Student: The target is an HTH cro/C1-type domain-containing protein, and the binder is a nanobody, numbered sequentially along its chain.

Target sequence: MALKTRMKEYRARYQMSQEDLAGLVGVRRETIGNLEKGRYNPSLKLAMDIARVFETTVEELFWFTEE

Starting nanobody: QVQLVESGGGLVQAGGSLRLSCAASGRTEDIFIVGWFRQAPGKEREIVGAIIISNGITYYADSVRGRVTISRDYAQNTVYLQMNSLKPEDTAVYYCAARLPGGYGFFGEPGAYDYWGQGTQVTVSS

In silico complex, binder last:
């Protein structure tokens, strides 16, 4: 199971850098970068906070696919 | 360190408009986000909206979306909250707050902010 995300697409819509999003949800920029690359599963709180920033749902932002 | 002073509060009739100001002084170049919060009697402090100082990206709570605008005057270190179509339920003490870089927590939560103003009362009558 591989994590997929639309975070990069949503960030571009808001003209938001990784650093901007990291600052809004209170994590390091590297955390956002690694999450966008699908390198780990976010905590429930982090996923929900990001969804709130983008005014969407966790399910719109994140899903899993078979490798 | 940072000091914040709100101004512009007052009594306004329903349907009216009001512009609040948040003047920042001190080490203002360190401010990452300015948030506007409000607290009505008997309720918890809630976010109204926020702005990232460096690029002007804004966020608005659903309860006020379409009725408020946050802007900045970068040269004067001042952030504004323009409120239109005011309703009696907008009656509250309004606070501005500043969040520095590297802070912990979601920007919509009061606990994520490092500095607070003393608040300004907004009262909306029918």
């Amino acid at each position: 199971m591989a994590l997929k995300t639309r975070m990069k697409e949503y960030r571009a819509r808001y003209q938001m850098s990784q650093e901007d999003l990291a600052g809004l949800v209170g994590v390091r920029r590297e955390t956002i970068g690694n999450l966008e690359k699908g390198r780990y599963n976010p905590s429930l709180k982090l996923a929900m906070d990001i969804a709130r920033v983008f005014e969407t749902t966790v399910e719109e932002l994140f899903w899993f696919t078979e490798e | 360190q940072v000091q914040l002073v709100e101004s512009g509060g007052g009594l306004v009739q329903a349907g009216g408009s009001l512009r609040l100001s948040c003047a920042a002084s001190g080490r203002t170049e360190d401010i990452f986000i300015v948030g506007w919060f409000r607290q009505a009697p008997g309720k918890e402090r809630e976010i109204v909206g926020a702005i990232i100082i460096s690029n002007g990206i804004t966020y608005y709570a659903d309860s006020v979306r379409g009725r408020v605008t946050i802007s900045r005057d970068y040269a004067q270190n001042t952030v504004y909250l323009q409120m239109n179509s005011l309703k009696p339920e907008d009656t509250a003490v309004y606070y501005c707050a500043a969040r520095l870089p590297g802070g912990y927590g979601f920007f919509g939560e009061p606990g994520a902010y490092d500095y607070w103003g003393q608040g300004t009362q907004v009262t909306v009558s029918s």

Tutor: Every structure here is a computed model, and every binding outcome is a prediction from those models rather than a measurement.

Student: The first trial is F107D, in the nanobody's CDR3. How does it fare?

Tutor: It is a large predicted loss. F107 lies against the target's L24, and their backbones share a hydrogen bond. With aspartate, the model cannot place the binder with confidence. A short, charged side chain is probably a poor cover for leucine, since it gives up water and gets no polar partner in return.

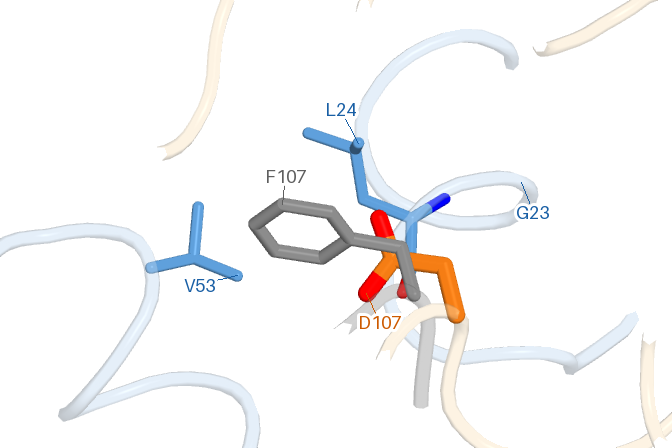
F107D beside target G23, L24 and V53, with the old side chain gray, the new one orange and target residues blue. The close-ups each come from a single predicted structure, whose polar contacts are dashed; the text counts only contacts that most of the models share.

Student: What about G105Y, in the same loop?

Tutor: That is inferior by the score. Like glycine, tyrosine only grazes target L24, V25 and G26, while the binder's I33 loses its contact with L24. The ring adds no real packing, and the loop may need glycine's flexibility.

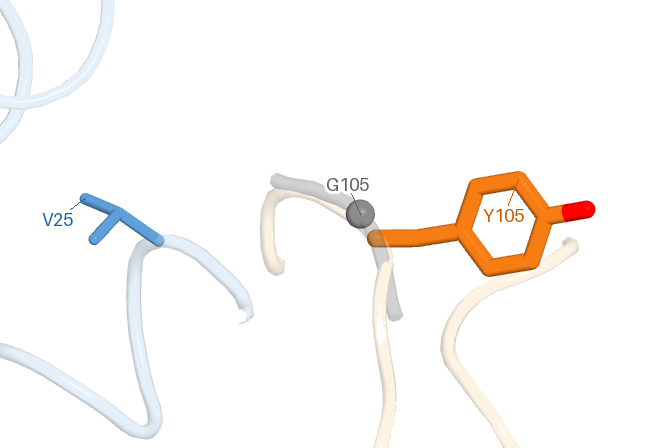
G105Y next to target V25.

Student: And I57L, in CDR2?

Tutor: The score is essentially unchanged. Both side chains rest against the target's M16, which seems to accept either shape of hydrocarbon. The starting design remains the parent.

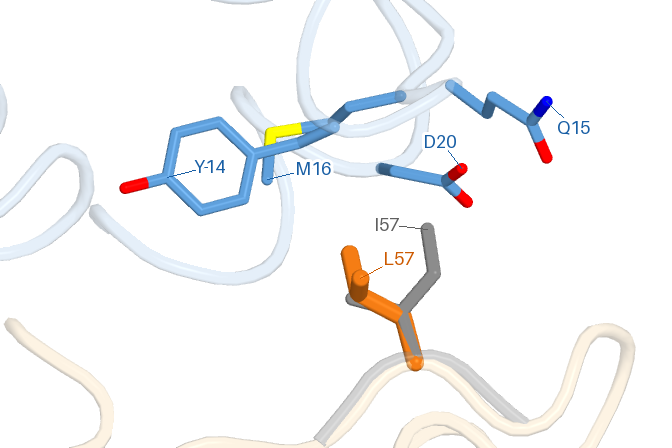
I57L with target Y14, Q15, M16 and D20.

Student: What does I33Q do in CDR1?

Tutor: It makes the nanobody less likely to bind, by the model. I33 touches the target's L24, whereas the glutamine variant has no reliable placement. I infer that a polar amide is unwelcome beside that leucine.

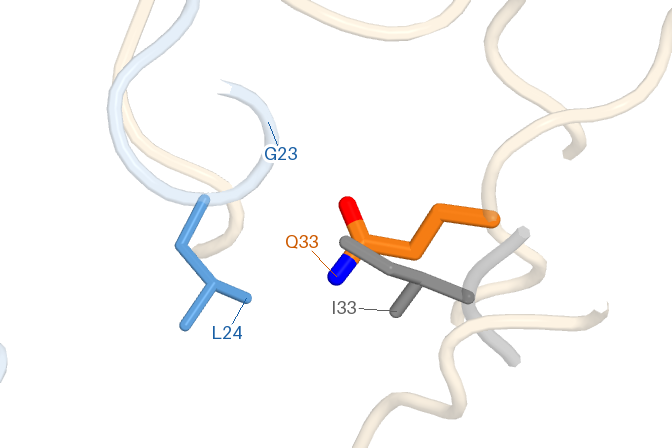
I33Q near target G23 and L24.

Student: How does F106G turn out, in CDR3?

Tutor: The predicted loss is large. F106 leans on D49 and R52 in a target helix, and without its ring the complex becomes uncertain. Even charged residues offer carbon surfaces for a ring to cover, and glycine presumably leaves those bare.

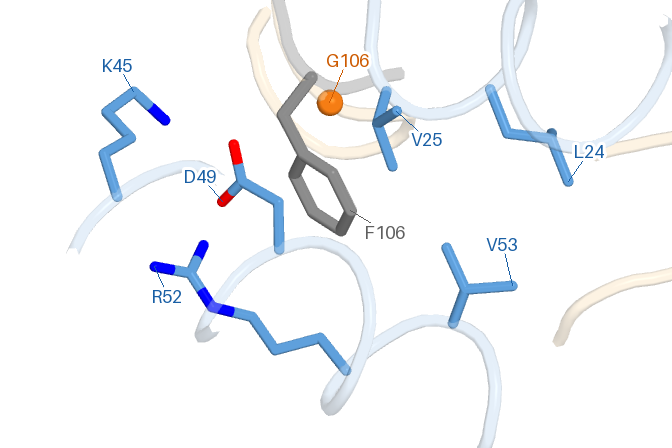
F106G, laid onto the earlier design's pose, with target L24, V25, K45, D49, R52 and V53.

Student: What happens with F32Y, in CDR1?

Tutor: By the score, it is inferior. F32 sits against target D20 and G23. Tyrosine keeps G23 and hydrogen-bonds to the backbone of E19, but gives up D20. The binder's R99 also loses its hydrogen bond to G23, and its E109 comes near the target's similarly charged D49. The new bond apparently does not pay for these shifts.

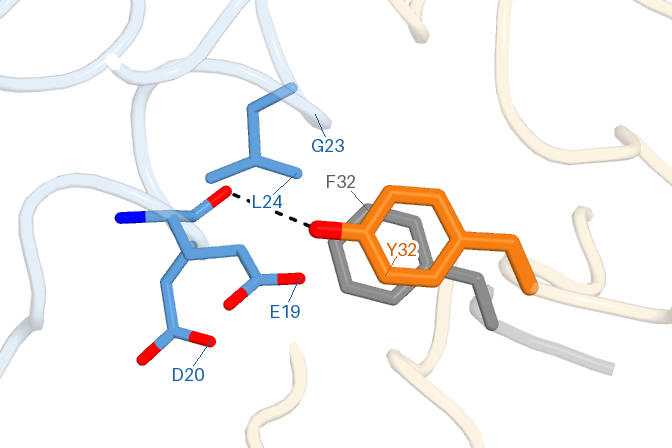
F32Y with target E19, D20, G23 and L24.

Student: And I33L?

Tutor: This is a predicted gain, and it becomes the parent. Leucine meets the target's L24 just as isoleucine does, so the contacts alone don't explain it. Moving the branch outward may improve the fit while keeping the nonpolar character that glutamine lacks.

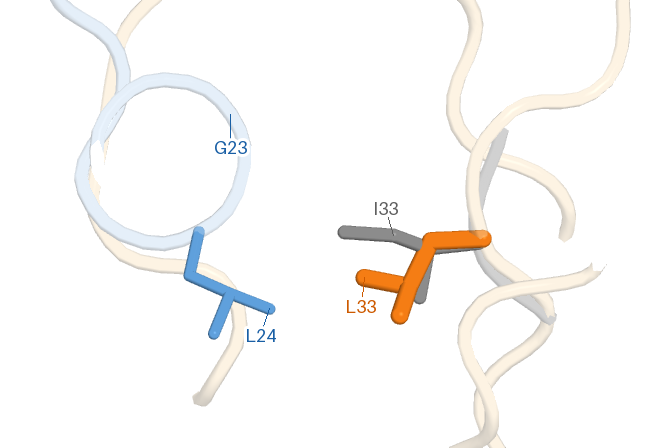
I33L beside target G23 and L24.

Student: With L33 in place, how does F107Y compare?

Tutor: It is far inferior by the score. Tyrosine keeps the backbone bond to target L24, along with the packing against L24 and V53 that F107 has in this parent. Elsewhere, binder Y59 reaches M16 and L24 while I57 leaves M16. None of that clearly explains so large a drop, though a hydroxyl may be costly in such nonpolar surroundings.

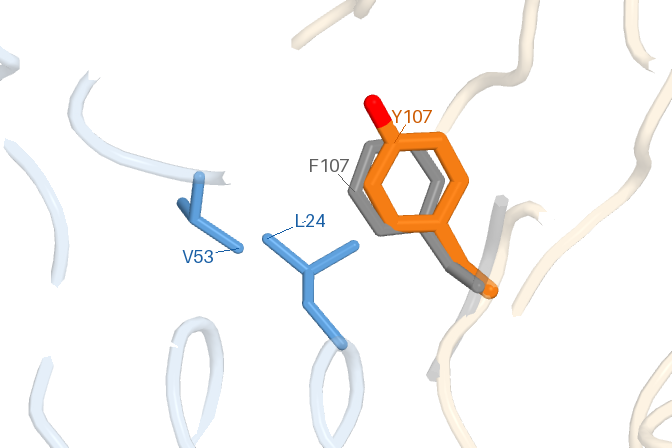
F107Y with target L24 and V53.

Student: What about Y59F, in CDR2?

Tutor: The nanobody is more likely to bind, by the model. Y59 only brushes target R52 and E55, while phenylalanine settles against M16 and L24. Removing the hydroxyl plausibly lets the ring join the hydrophobic cluster there. The parent now carries I33L/Y59F.

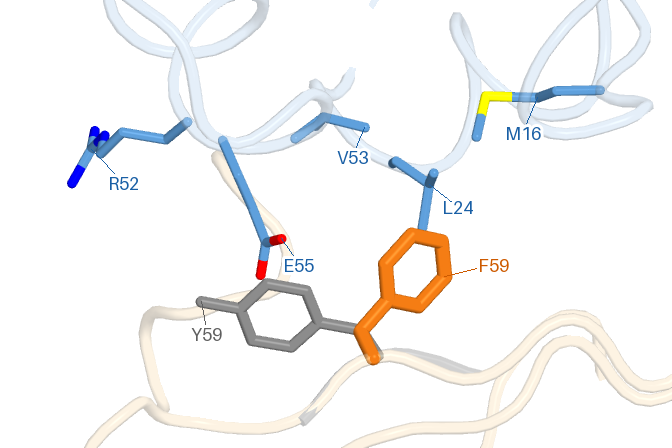
Y59F among target M16, L24, R52, V53 and E55.

Student: What does R99Y give, in CDR3?

Tutor: A predicted loss. Tyrosine preserves arginine's hydrogen bond to the backbone of target G23, and binder F106 picks up V53, but binder L33 comes away from L24. The rigid ring may disturb neighboring packing.

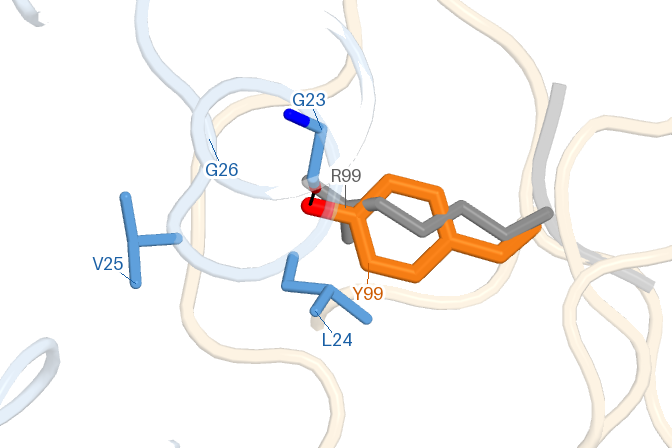
R99Y with target G23, L24, V25 and G26.

Student: And F106P?

Tutor: By the model, that variant is much less likely to bind. Where F106 covers target D49 and R52, proline yields no trustworthy arrangement of the complex. It is nonpolar, but probably too short to stand in for the aromatic ring, and it also constrains the loop's backbone.

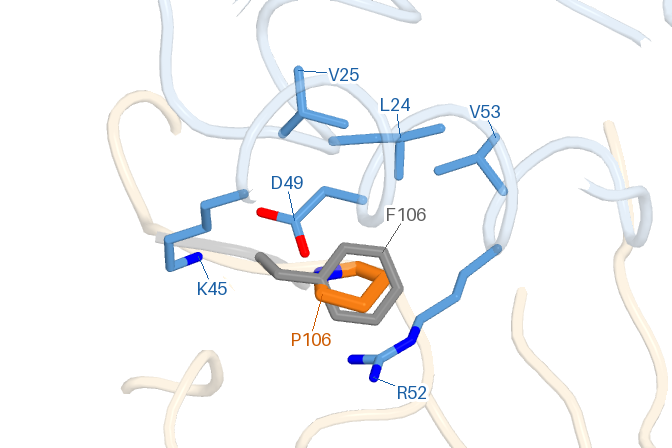
F106P with target L24, V25, K45, D49, R52 and V53.

Student: How does Y104W do, also in CDR3?

Tutor: It scores about level with the parent, which stays as it is. Either ring merely skims the target's G26, so a larger one seems to find nothing more to hold.

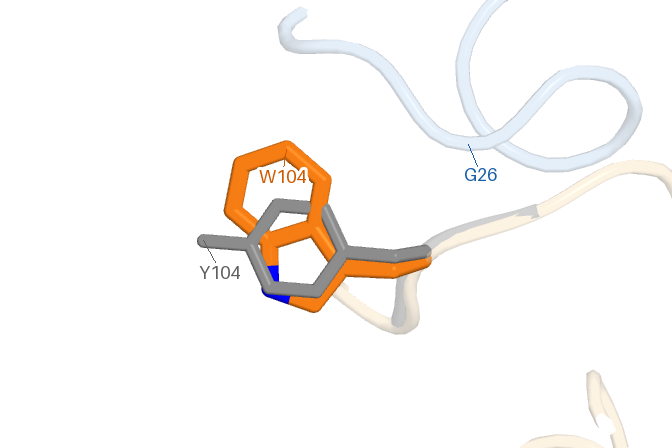
Y104W near target G26.

Student: What comes of F32H?

Tutor: A large loss is predicted. In this parent, F32 spans target D20, G23 and L24, but histidine retains only G23. Binder E109 gains a salt bridge to K45 while also approaching the negative D49. The smaller, more polar ring probably covers this stretch of helix too poorly.

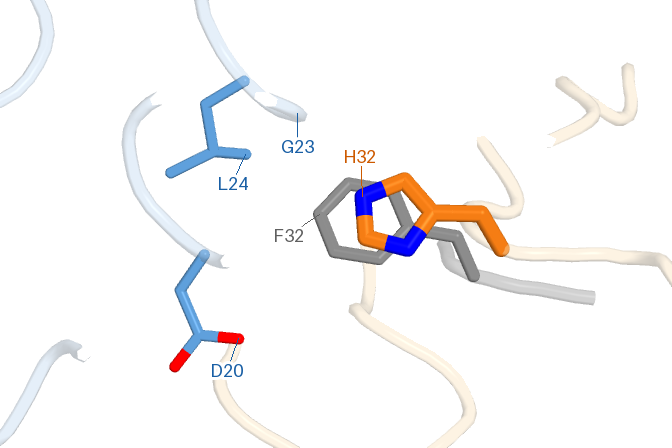
F32H with target D20, G23 and L24.

Student: And I52R, in CDR2?

Tutor: The score rates it far inferior. I52 nestles against target D20 and L24, and arginine trades both packing contacts for a salt bridge with D20. A surface charge pair competes with water, so it likely cannot repay the loss of nonpolar contact.

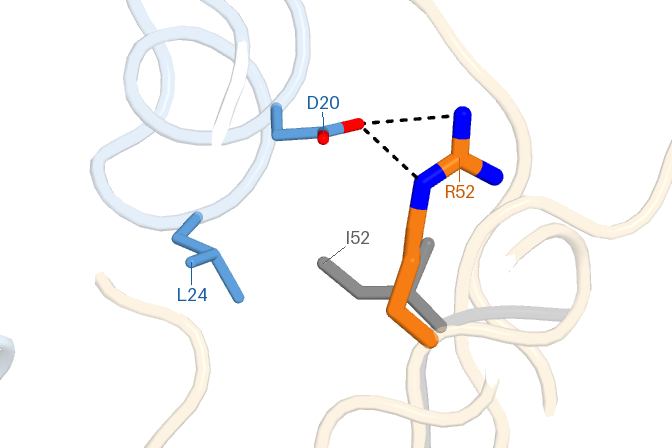
I52R with target D20 and L24.

Student: What about R99K?

Tutor: It is superior by the score, and joins I33L/Y59F in the parent. Lysine drops the hydrogen bond to the backbone of target G23 and scarcely reaches that residue, so the contacts don't account for the gain. Since tyrosine keeps the bond and fares worse, a slim, flexible side chain may matter more here than the bond does.

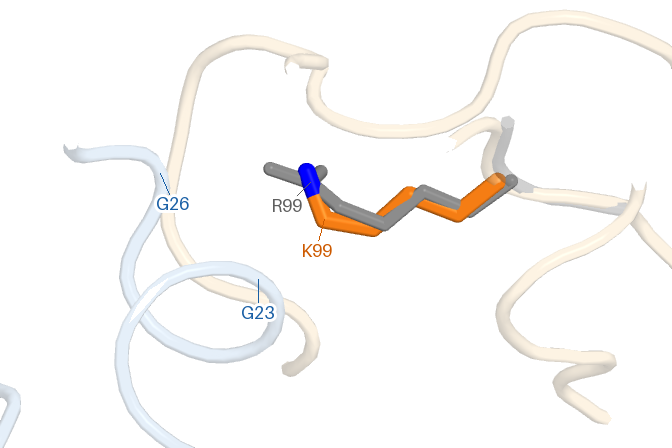
R99K near target G23 and G26.

Student: How does F107L compare with that parent?

Tutor: The model makes it less likely to bind. Leucine keeps both the backbone bond and the packing with target L24, but misses V53. Binder F106 gains V25, and binder E109 nears the like charge of D49. The milder drop than with aspartate or tyrosine suggests that this site wants a purely nonpolar side chain, ideally with phenylalanine's reach.

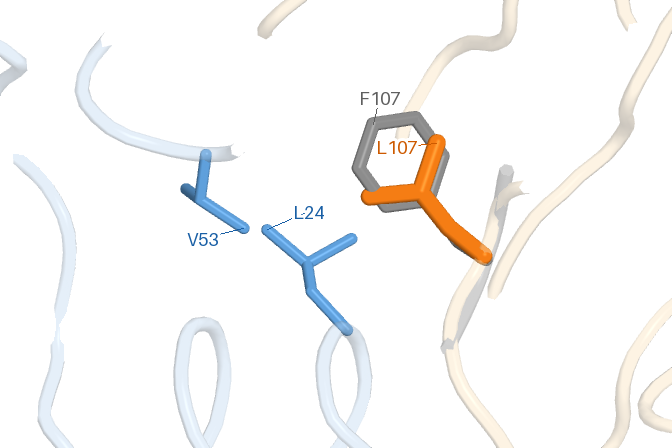
F107L with target L24 and V53.

Student: What is the outcome of F106D?

Tutor: It brings a large predicted loss. Aspartate forms a salt bridge with target R52 in place of the ring's packing, but also presses against D49, another negative charge. Repulsion may contribute, although the results with uncharged glycine and proline point to the missing ring as the shared problem.

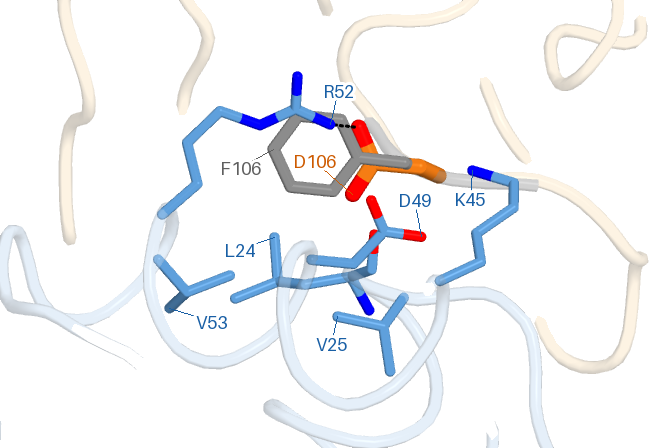
F106D with target L24, V25, K45, D49, R52 and V53.

Student: And F32Y on the current parent?

Tutor: Once again it is inferior by the score. This time tyrosine stays against target D20 and G23 and hydrogen-bonds to the backbone of D20, but loses phenylalanine's contact with L24. In both backgrounds, a new hydrogen bond seems a poor exchange for lost packing.

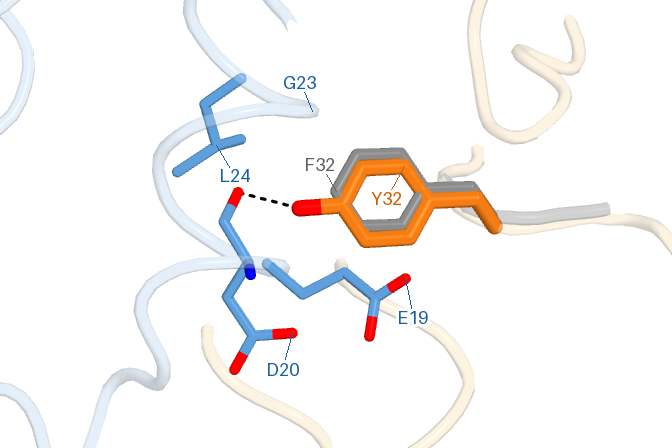
F32Y alongside target E19, D20, G23 and L24.

Student: Which design is best overall?

Tutor: The one carrying I33L/Y59F/R99K. It is far superior to the start by the score, and its interface is modeled with confidence.

Final nanobody: QVQLVESGGGLVQAGGSLRLSCAASGRTEDIFLVGWFRQAPGKEREIVGAIIISNGITFYADSVRGRVTISRDYAQNTVYLQMNSLKPEDTAVYYCAAKLPGGYGFFGEPGAYDYWGQGTQVTVSS

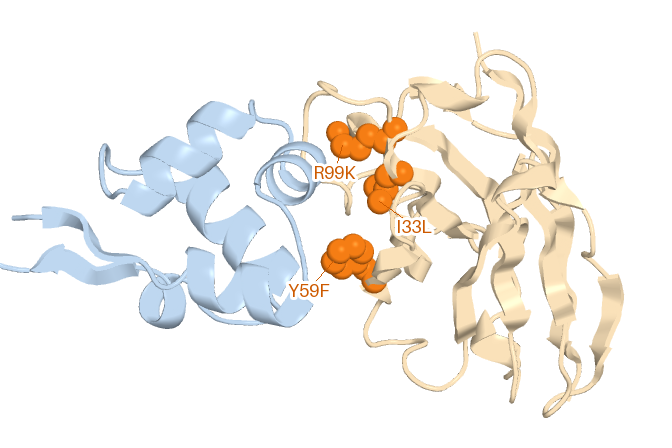
The whole final complex, with the target pale blue, the binder pale orange and the side chains that differ from the start as orange spheres.

Student: So what does this target want from a binder?

Tutor: The predictions favor a nonpolar cluster around the target's L24, built from binder F32, L33, I52, F59 and F107. It extends to target M16 through F59 and either isoleucine or leucine at 57, and to V53 through F107. Beside it, the ring of F106 covers target D49 and R52.

Polar contacts complete the modeled interface. Binder N55 hydrogen-bonds to target D20, R65 pairs with E55, and the backbones of G105 and F107 bond to target G26 and L24. The first two go untested, so their worth is unknown.

Among the side chains tried, the predictions favor phenylalanine at binder positions 32, 59, 106 and 107, leucine at 33, isoleucine at 52, lysine at 99 and glycine at 105, while 104 takes tyrosine or tryptophan. They disfavor hydroxyls on the rings around L24, tyrosine at 99 or 105, smaller side chains at 32, 106 or 107, and trading hydrophobic packing for a hydrogen bond or salt bridge.